# A nanobody against a DUF695 domain

An arginine lies on a strand of this target, a DUF695 domain-containing protein from Gammaproteobacteria, setting a positive charge among aromatic, aliphatic and acidic side chains. The binder facing it is a 112-residue nanobody. All structures here are computer models, and every outcome is predicted from them rather than measured.

Target sequence: MTQYFQVHQDKFKQLASVACSLKATLNTKFHRYWIDTAEQYPAEVAPLLKQLDQLLEDIDKEDMALLQEGTAECSLIVAEWSVFFAGEGSYMIYSYQPAAIAEFNADIHLEKNRNTTERIHFTKALADGWYIEYLNEP

Starting nanobody: EVQLVESGGGLVQAGGSLRLSCVASGISFSKFDIAWYRQPPGNERDWVATIFLRKPILADSVKGRFTVSRDNAKNTLYLQMNSLEPEDTATYYCWDDRRNIWGQGTLVTVSS

Co-folded model of the target and the binder:
């Protein structure tokens, strides 16, 4: 995830700008956006949707969440993956301006060091207000 | 055909609790985040809570009082409402945003 973000860092920066402009125009507390759904929105946002669709496609994604969380006027979530069984599971996401920060410690949180039999939660800073967020609930 | 059905509403005293259920049919539940909305009498629908993947997200007005969960084996989204206030009086709906499908709603009345 970190290397993928670094390769696409300009795309993530543009994504934050365009998606937050869309959120402000829609004036919403929470919205899940799907690519290729322009017909469901006012015509005035069509240029933003065209840009947003291209940026999401460039990073191989088809949806994202736009939300207001904590003190941030705009927070974003782009899913990478999630897995769960009967009450157990994990997720890994890209998070823009998250409300809560869980400290990252390489000695216990790097993939090679994780003890997946225990609960693990961290947010790892990337750049431009983006973080990796990981949760494992065994 | 996709259907969403809410249940669990009723009359409750202020400070009380209720648990709402939203049962989905006609969908594979594993791919969807279904949200809770509410419509107070004479007002517009307002977002309450959702689960995005496994991450619960709640509106600021209900944080600390409400929790949201899902049971994928039962195709059910839950809303646990604690410390209810008269301002929580509304018809509560679940919504599938990808398909723009609403349930019929379940009425919650909180008396003072």

Residues are numbered sequentially along each chain, not by an antibody scheme. Each variant is built from and compared with the reference, meaning the best design so far. Substitutions are always in the binder.

## CDR2 and the target's strands

What happens when leucine 53 to phenylalanine and lysine 55 to threonine in CDR2 join arginine 98 to glutamate in CDR3? The variant comes out behind in the prediction, and its position on the target is uncertain. In the reference, Leu53 rests on target Ala79 and Ser82, and Arg98 on target Trp34. Lys55 lies along target Ile77 and Tyr91 and forms a salt bridge with Glu133. Threonine is probably too short to do the same, but any of the substitutions could be responsible.

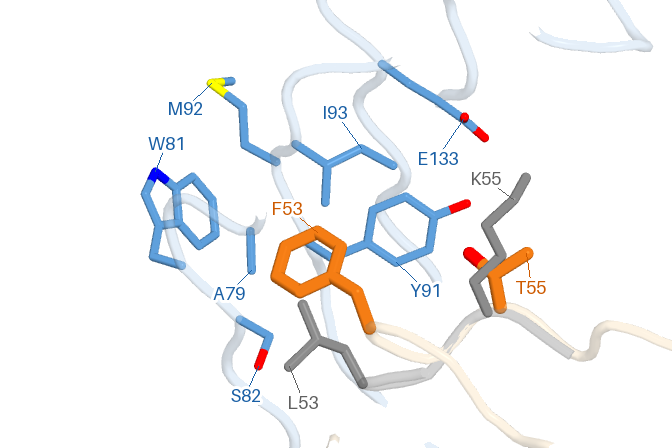
Lysine 55 to threonine and leucine 53 to phenylalanine, overlaid on the earlier pose, with old side chains gray, new ones orange, and target residues including Ala79, Tyr91 and Glu133 blue. Here and below, any dashes link polar atoms that lie close in one sampled model; some don't hold up in repeat predictions, and the text doesn't count them.

How do two aromatic rings fare, with lysine 55 to phenylalanine and aspartate 97 to tyrosine? The prediction is about level, so the reference stays. Phe55 gives up the salt bridge and settles against target Ser82, Phe84, Tyr91 and Ile93. Tyr97 meets target Phe30 and Trp34 as well as Arg32, which the aspartate already touched. The binder shifts, however, and Arg54 loses its packing on target Phe84 and Gly89. Gains and losses may cancel.

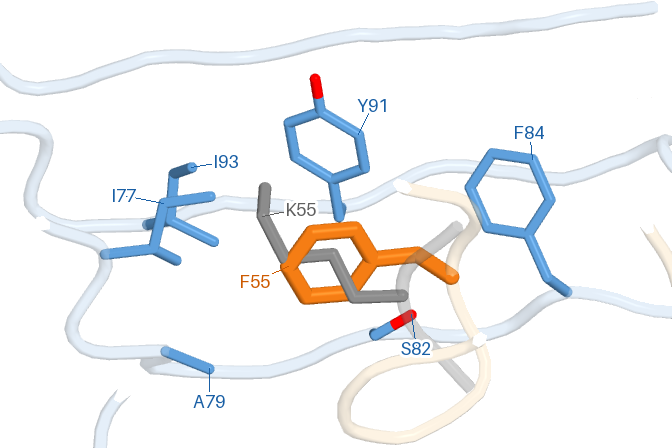
Lysine 55 to phenylalanine near target Phe84, Tyr91 and Ile93, with the old binder overlaid on the new pose.

Can CDR2 take a charge, with isoleucine 57 to arginine? This substitution is predicted to be harmful. Ile57 packs against target Leu67, whereas the variant has no dependable placement. A long, charged side chain plausibly suits this oily patch poorly.

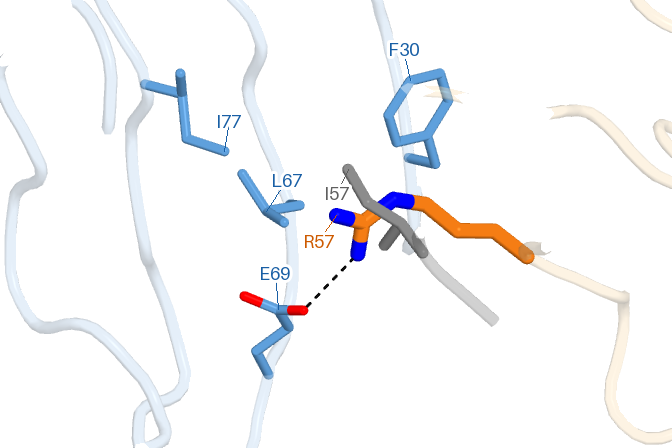
Isoleucine 57 to arginine beside target Phe30, Leu67 and Ile77.

What about leucine 53 to arginine, in the same loop? It comes out far ahead in the prediction and becomes the reference. Arg53 keeps the contact with target Ala79 and adds salt bridges to Glu62 and Asp63, while the neighboring Phe52 gains packing on that aspartate. The new charge also sits close to the target's positive Arg32, but pairing with the acids appears to outweigh any repulsion.

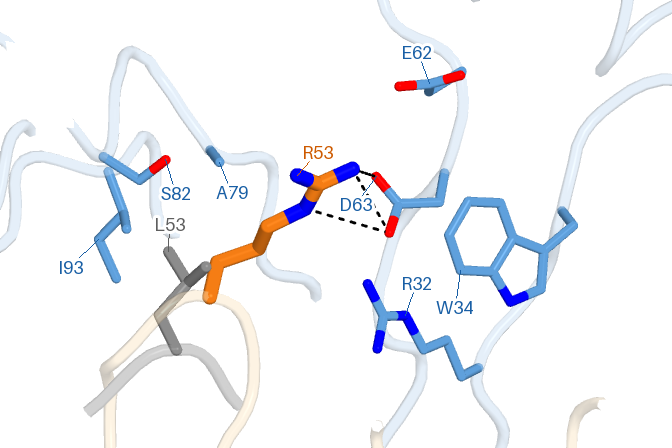
Leucine 53 to arginine among target Arg32, Glu62, Asp63 and Ala79.

Do two conservative substitutions matter, isoleucine 57 to leucine and, in CDR3, asparagine 100 to glutamine? Together they are predicted to be helpful, and both are carried forward. In the current pose Ile57 touches target Ile77, while Leu57, branching farther from the backbone, reaches Leu67 too. Gln100 grazes target Gln40, where asparagine had no stable partner, and Arg54 gains a hydrogen bond to the backbone of target Gly87. A better hydrophobic fit is plausible, though neither substitution is tested alone.

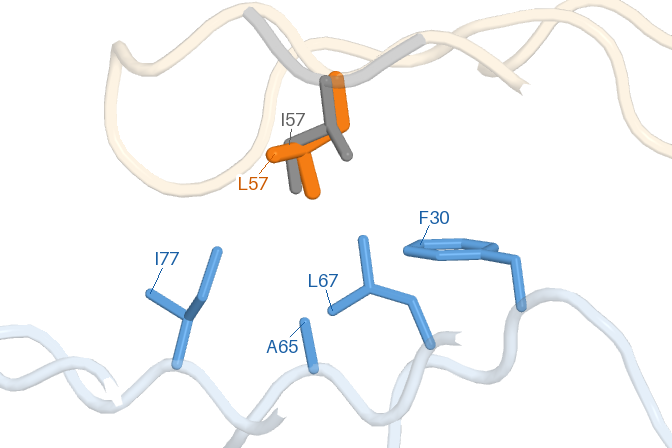
Isoleucine 57 to leucine near target Leu67 and Ile77.

## Around the target's Arg32 and Ile77

What follows from aspartate 33 to proline in CDR1, combined with arginine 53 to lysine and leucine 57 to glutamine? The variant falls far behind in the prediction and finds no reliable pose. Proline cannot reproduce the salt bridge from Asp33 to target Arg32. Lysine keeps the charge at 53 but lacks arginine's broad, forked tip, and glutamine brings polarity to the patch at target Leu67 and Ile77. Each is a possible cause.

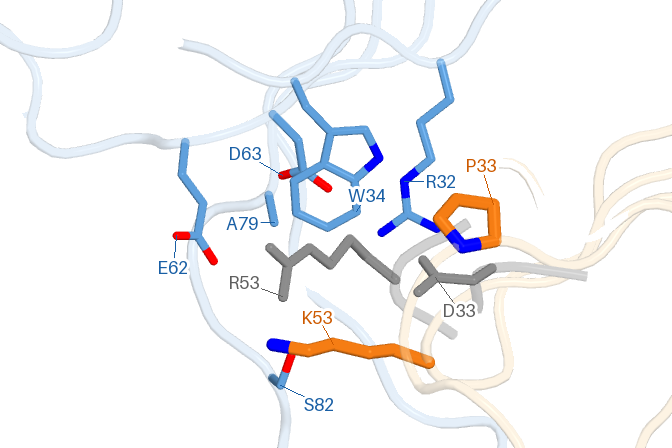
Arginine 53 to lysine and aspartate 33 to proline, overlaid on the earlier pose near target Arg32, Trp34, Glu62 and Asp63.

Is there room for leucine 57 to tryptophan along with aspartate 97 to glutamate? The pair is predicted to be very harmful, and the model cannot place the binder with confidence. Tryptophan may be too bulky for the spot on target Leu67 and Ile77. The longer glutamate might also disturb the hydrogen bond that Asp97 now makes to target Trp34.

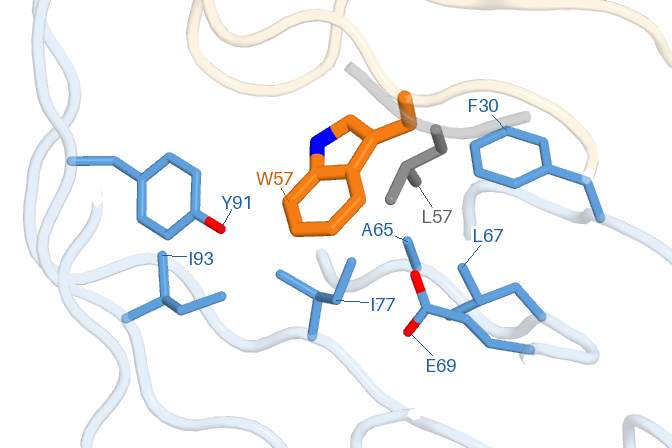
Leucine 57 to tryptophan near target Phe30, Leu67 and Ile77.

What if side chains shrink instead, with phenylalanine 52 to leucine and arginine 53 to glycine? The prediction puts this variant behind. Phe52 spreads across target Arg32, Asp63, Met64, Ala65 and Ile77, of which leucine retains only Arg32 and Ile77. Gly53 loses the salt bridges and merely brushes target Phe84. Lost packing and lost charge pairing could both contribute.

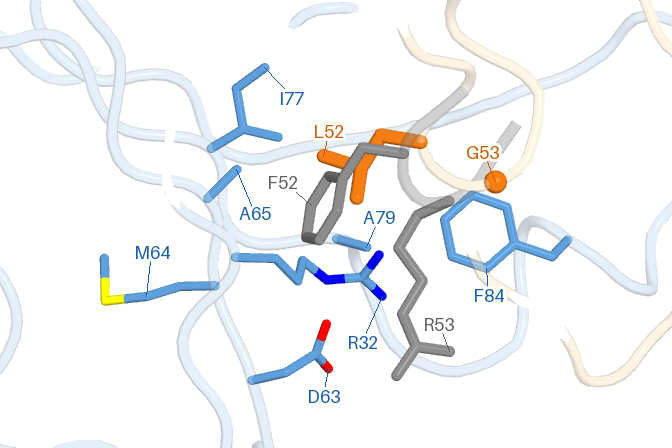
Phenylalanine 52 to leucine and arginine 53 to glycine near target Arg32, Asp63, Ala65 and Ile77.

How does a more aromatic CDR2 do, with phenylalanine 52 to tyrosine, arginine 54 to tyrosine and leucine 57 to phenylalanine? It comes out far behind in the prediction. Tyr52 keeps most of its packing and hydrogen-bonds to target Asp63, and Phe57 adds target Phe30 to its neighbors. Tyr54 trades contacts with target Gly87 and Glu88 for Phe84, while Lys55 slips off target Ile77. These contacts do not readily explain so large a drop.

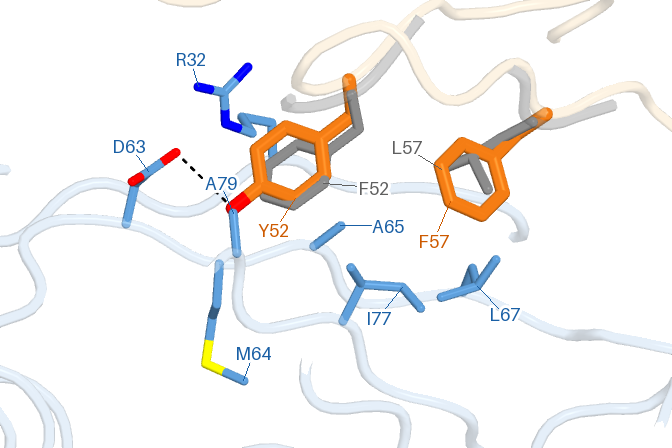
Phenylalanine 52 to tyrosine and leucine 57 to phenylalanine near target Asp63, Leu67 and Ile77.

## CDR1, CDR3 and the edges of the site

Does phenylalanine 29 to leucine, in CDR1, make a difference? It is predicted to be harmless, with no gain, and is not kept. Neither side chain makes lasting contact with the target, which probably explains the indifference.

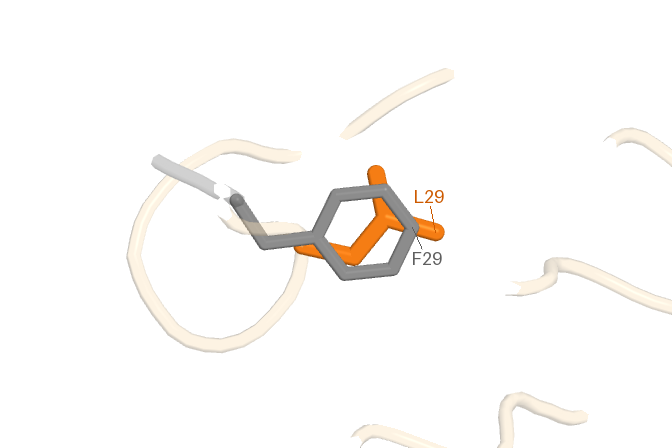
Phenylalanine 29 to leucine, with no target residue near enough to show.

What does removing a CDR3 side chain do, with aspartate 97 to glycine? The prediction hardly moves, and the reference stands. The hydrogen bond to target Trp34 disappears and nothing steady replaces it, suggesting that this bond contributes little.

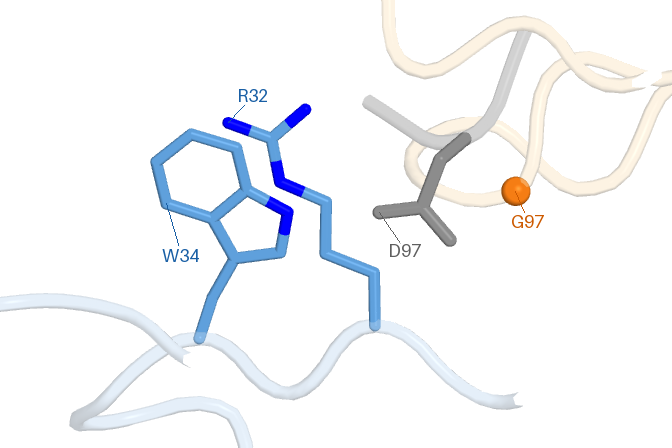
Aspartate 97 to glycine near target Arg32 and Trp34.

And glutamine 100 to histidine? This variant comes out level in the prediction and is set aside. Histidine packs against and hydrogen-bonds to target Gln40, which glutamine only grazes. A polar contact at the rim may do little more than replace bonds to water.

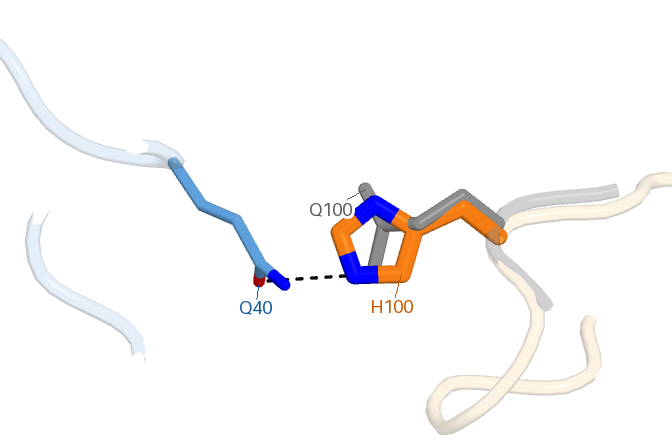
Glutamine 100 to histidine beside target Gln40.

What happens when aspartate 97 to glycine returns with lysine 31 to arginine in CDR1 and arginine 54 to alanine in CDR2? The combination is predicted to be helpful and becomes the reference. Arg31 forms a salt bridge with target Glu62, where lysine had no steady partner. Ala54 leaves target Gly87 and Glu88 to nestle against Phe84 and Gly89, and the binder's framework residues Arg70 and Asn72 also reach Phe84. Gly97 just skims target Gln40, while Asp33 takes over hydrogen bonding to Trp34. Because glycine alone is neutral, the gain probably involves position 31, 54 or both.

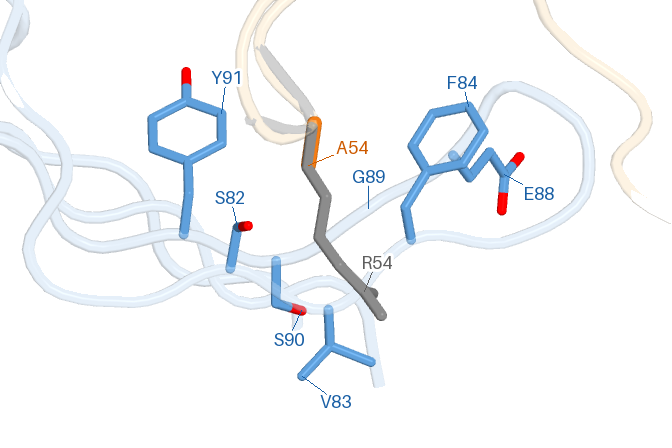
Arginine 54 to alanine near target Phe84, Glu88 and Gly89.

## The target's Asp63, Ile77 and Trp34

How does phenylalanine 52 to tyrosine fare alongside arginine 53 to leucine? The pair comes out behind in the prediction. Tyr52 again hydrogen-bonds to target Asp63, and Ala54 gains contact with target Tyr91. Leu53 keeps target Ala79 but cannot pair with Glu62 or Asp63. Given the earlier gain from arginine alone, the lost salt bridges are the likelier cause.

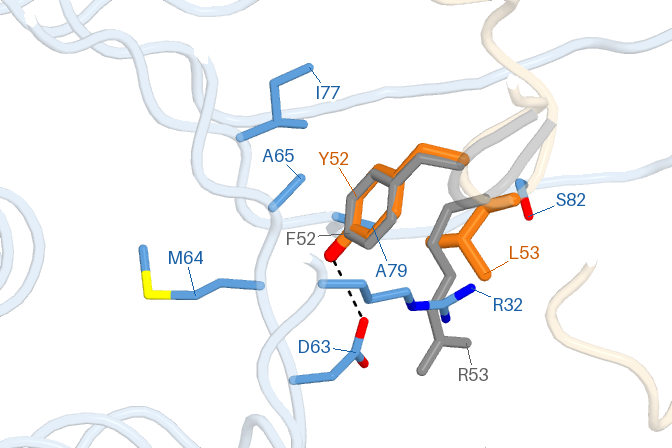
Phenylalanine 52 to tyrosine and arginine 53 to leucine near target Arg32, Asp63 and Ala79.

Does CDR3 notice arginine 98 to valine? The substitution is predicted to be harmless but brings no advantage, so it is not adopted. Valine packs on target Trp34 as arginine does, and the backbone of binder Phe32 gains a hydrogen bond to target Arg32. The contact at 98 seems not to need a positive charge.

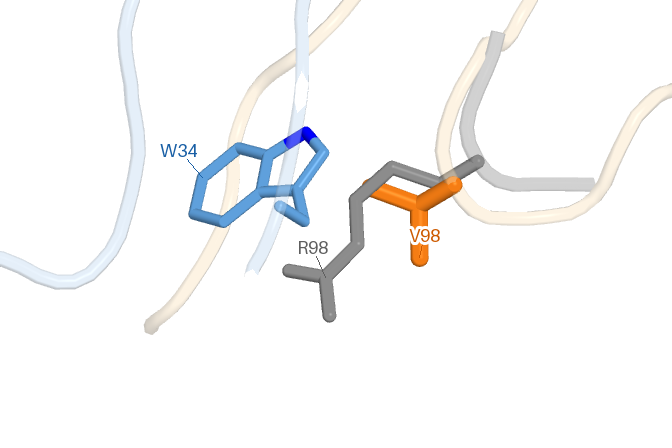
Arginine 98 to valine beside target Trp34.

What of leucine 57 to tyrosine with glutamine 100 to aspartate? The prediction leaves this variant far behind, without a trustworthy pose. In the reference, Leu57 sits against target Phe30 and Ile77, while Gln100 hardly meets target Gln40. A large ring with a polar tip at 57 is the more likely problem, although the added negative charge cannot be excluded.

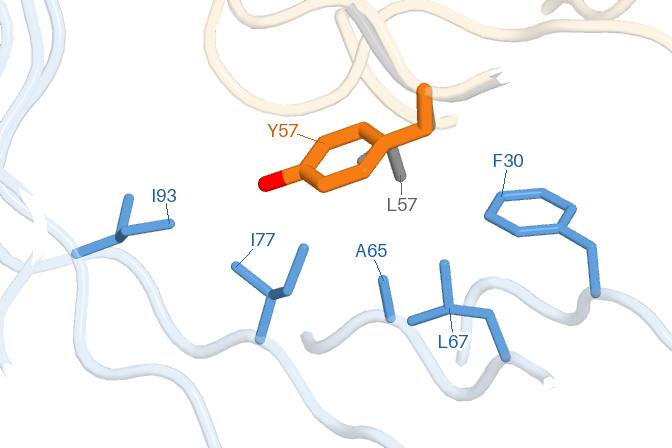
Leucine 57 to tyrosine, overlaid on the earlier pose near target Phe30, Leu67 and Ile77.

How does arginine 98 to leucine compare? It is predicted to be neutral, and the reference is unchanged. Leucine keeps the packing on target Trp34 and adds a hydrogen bond from its backbone to target Gln40. As with valine, a hydrocarbon surface appears to be enough here.

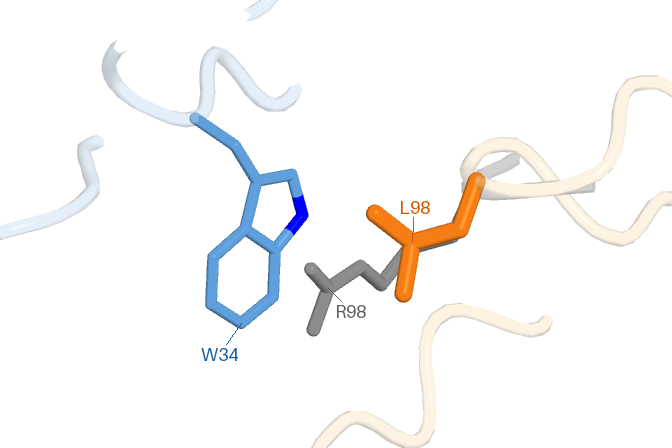
Arginine 98 to leucine beside target Trp34.

## What this target wants

The best design differs from the start by lysine 31 to arginine, leucine 53 to arginine, arginine 54 to alanine, isoleucine 57 to leucine, aspartate 97 to glycine and asparagine 100 to glutamine. It comes out far ahead of the start in the prediction, with a confidently modeled interface.

Final nanobody: EVQLVESGGGLVQAGGSLRLSCVASGISFSRFDIAWYRQPPGNERDWVATIFRAKPLLADSVKGRFTVSRDNAKNTLYLQMNSLEPEDTATYYCWDGRRQIWGQGTLVTVSS

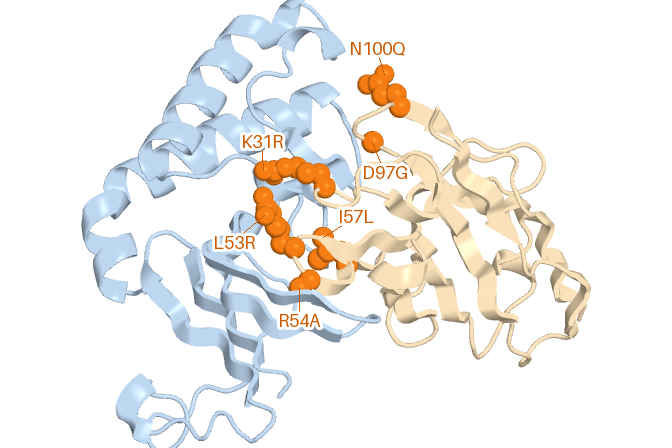
The final complex, with the target pale blue, the binder pale orange and side chains that differ from the start shown as orange spheres.

The predictions favor an interface carried mainly by CDR2. The clearest preference is for arginine at 53, facing target Glu62 and Asp63, with Arg31 also pairing with Glu62. The best design keeps Phe52 across target Arg32, Ala65 and Ile77, a small alanine at 54 against target Phe84, and a medium-sized aliphatic leucine at 57. It also retains salt bridges from Asp33 to target Arg32 and from Lys55 to target Glu133, though neither is tested in isolation. Binder positions 29, 97, 98 and 100 tolerate the single substitutions tried there.

The predictions argue against giving up Arg53 or placing arginine at 57. Variants with glutamine or an aromatic ring at 57, or with Phe52 replaced, also fall behind, but always in company with other substitutions. Extra contacts alone do not guarantee better predicted binding: the models favor charges that meet their opposites and hydrophobic side chains sized to the available space.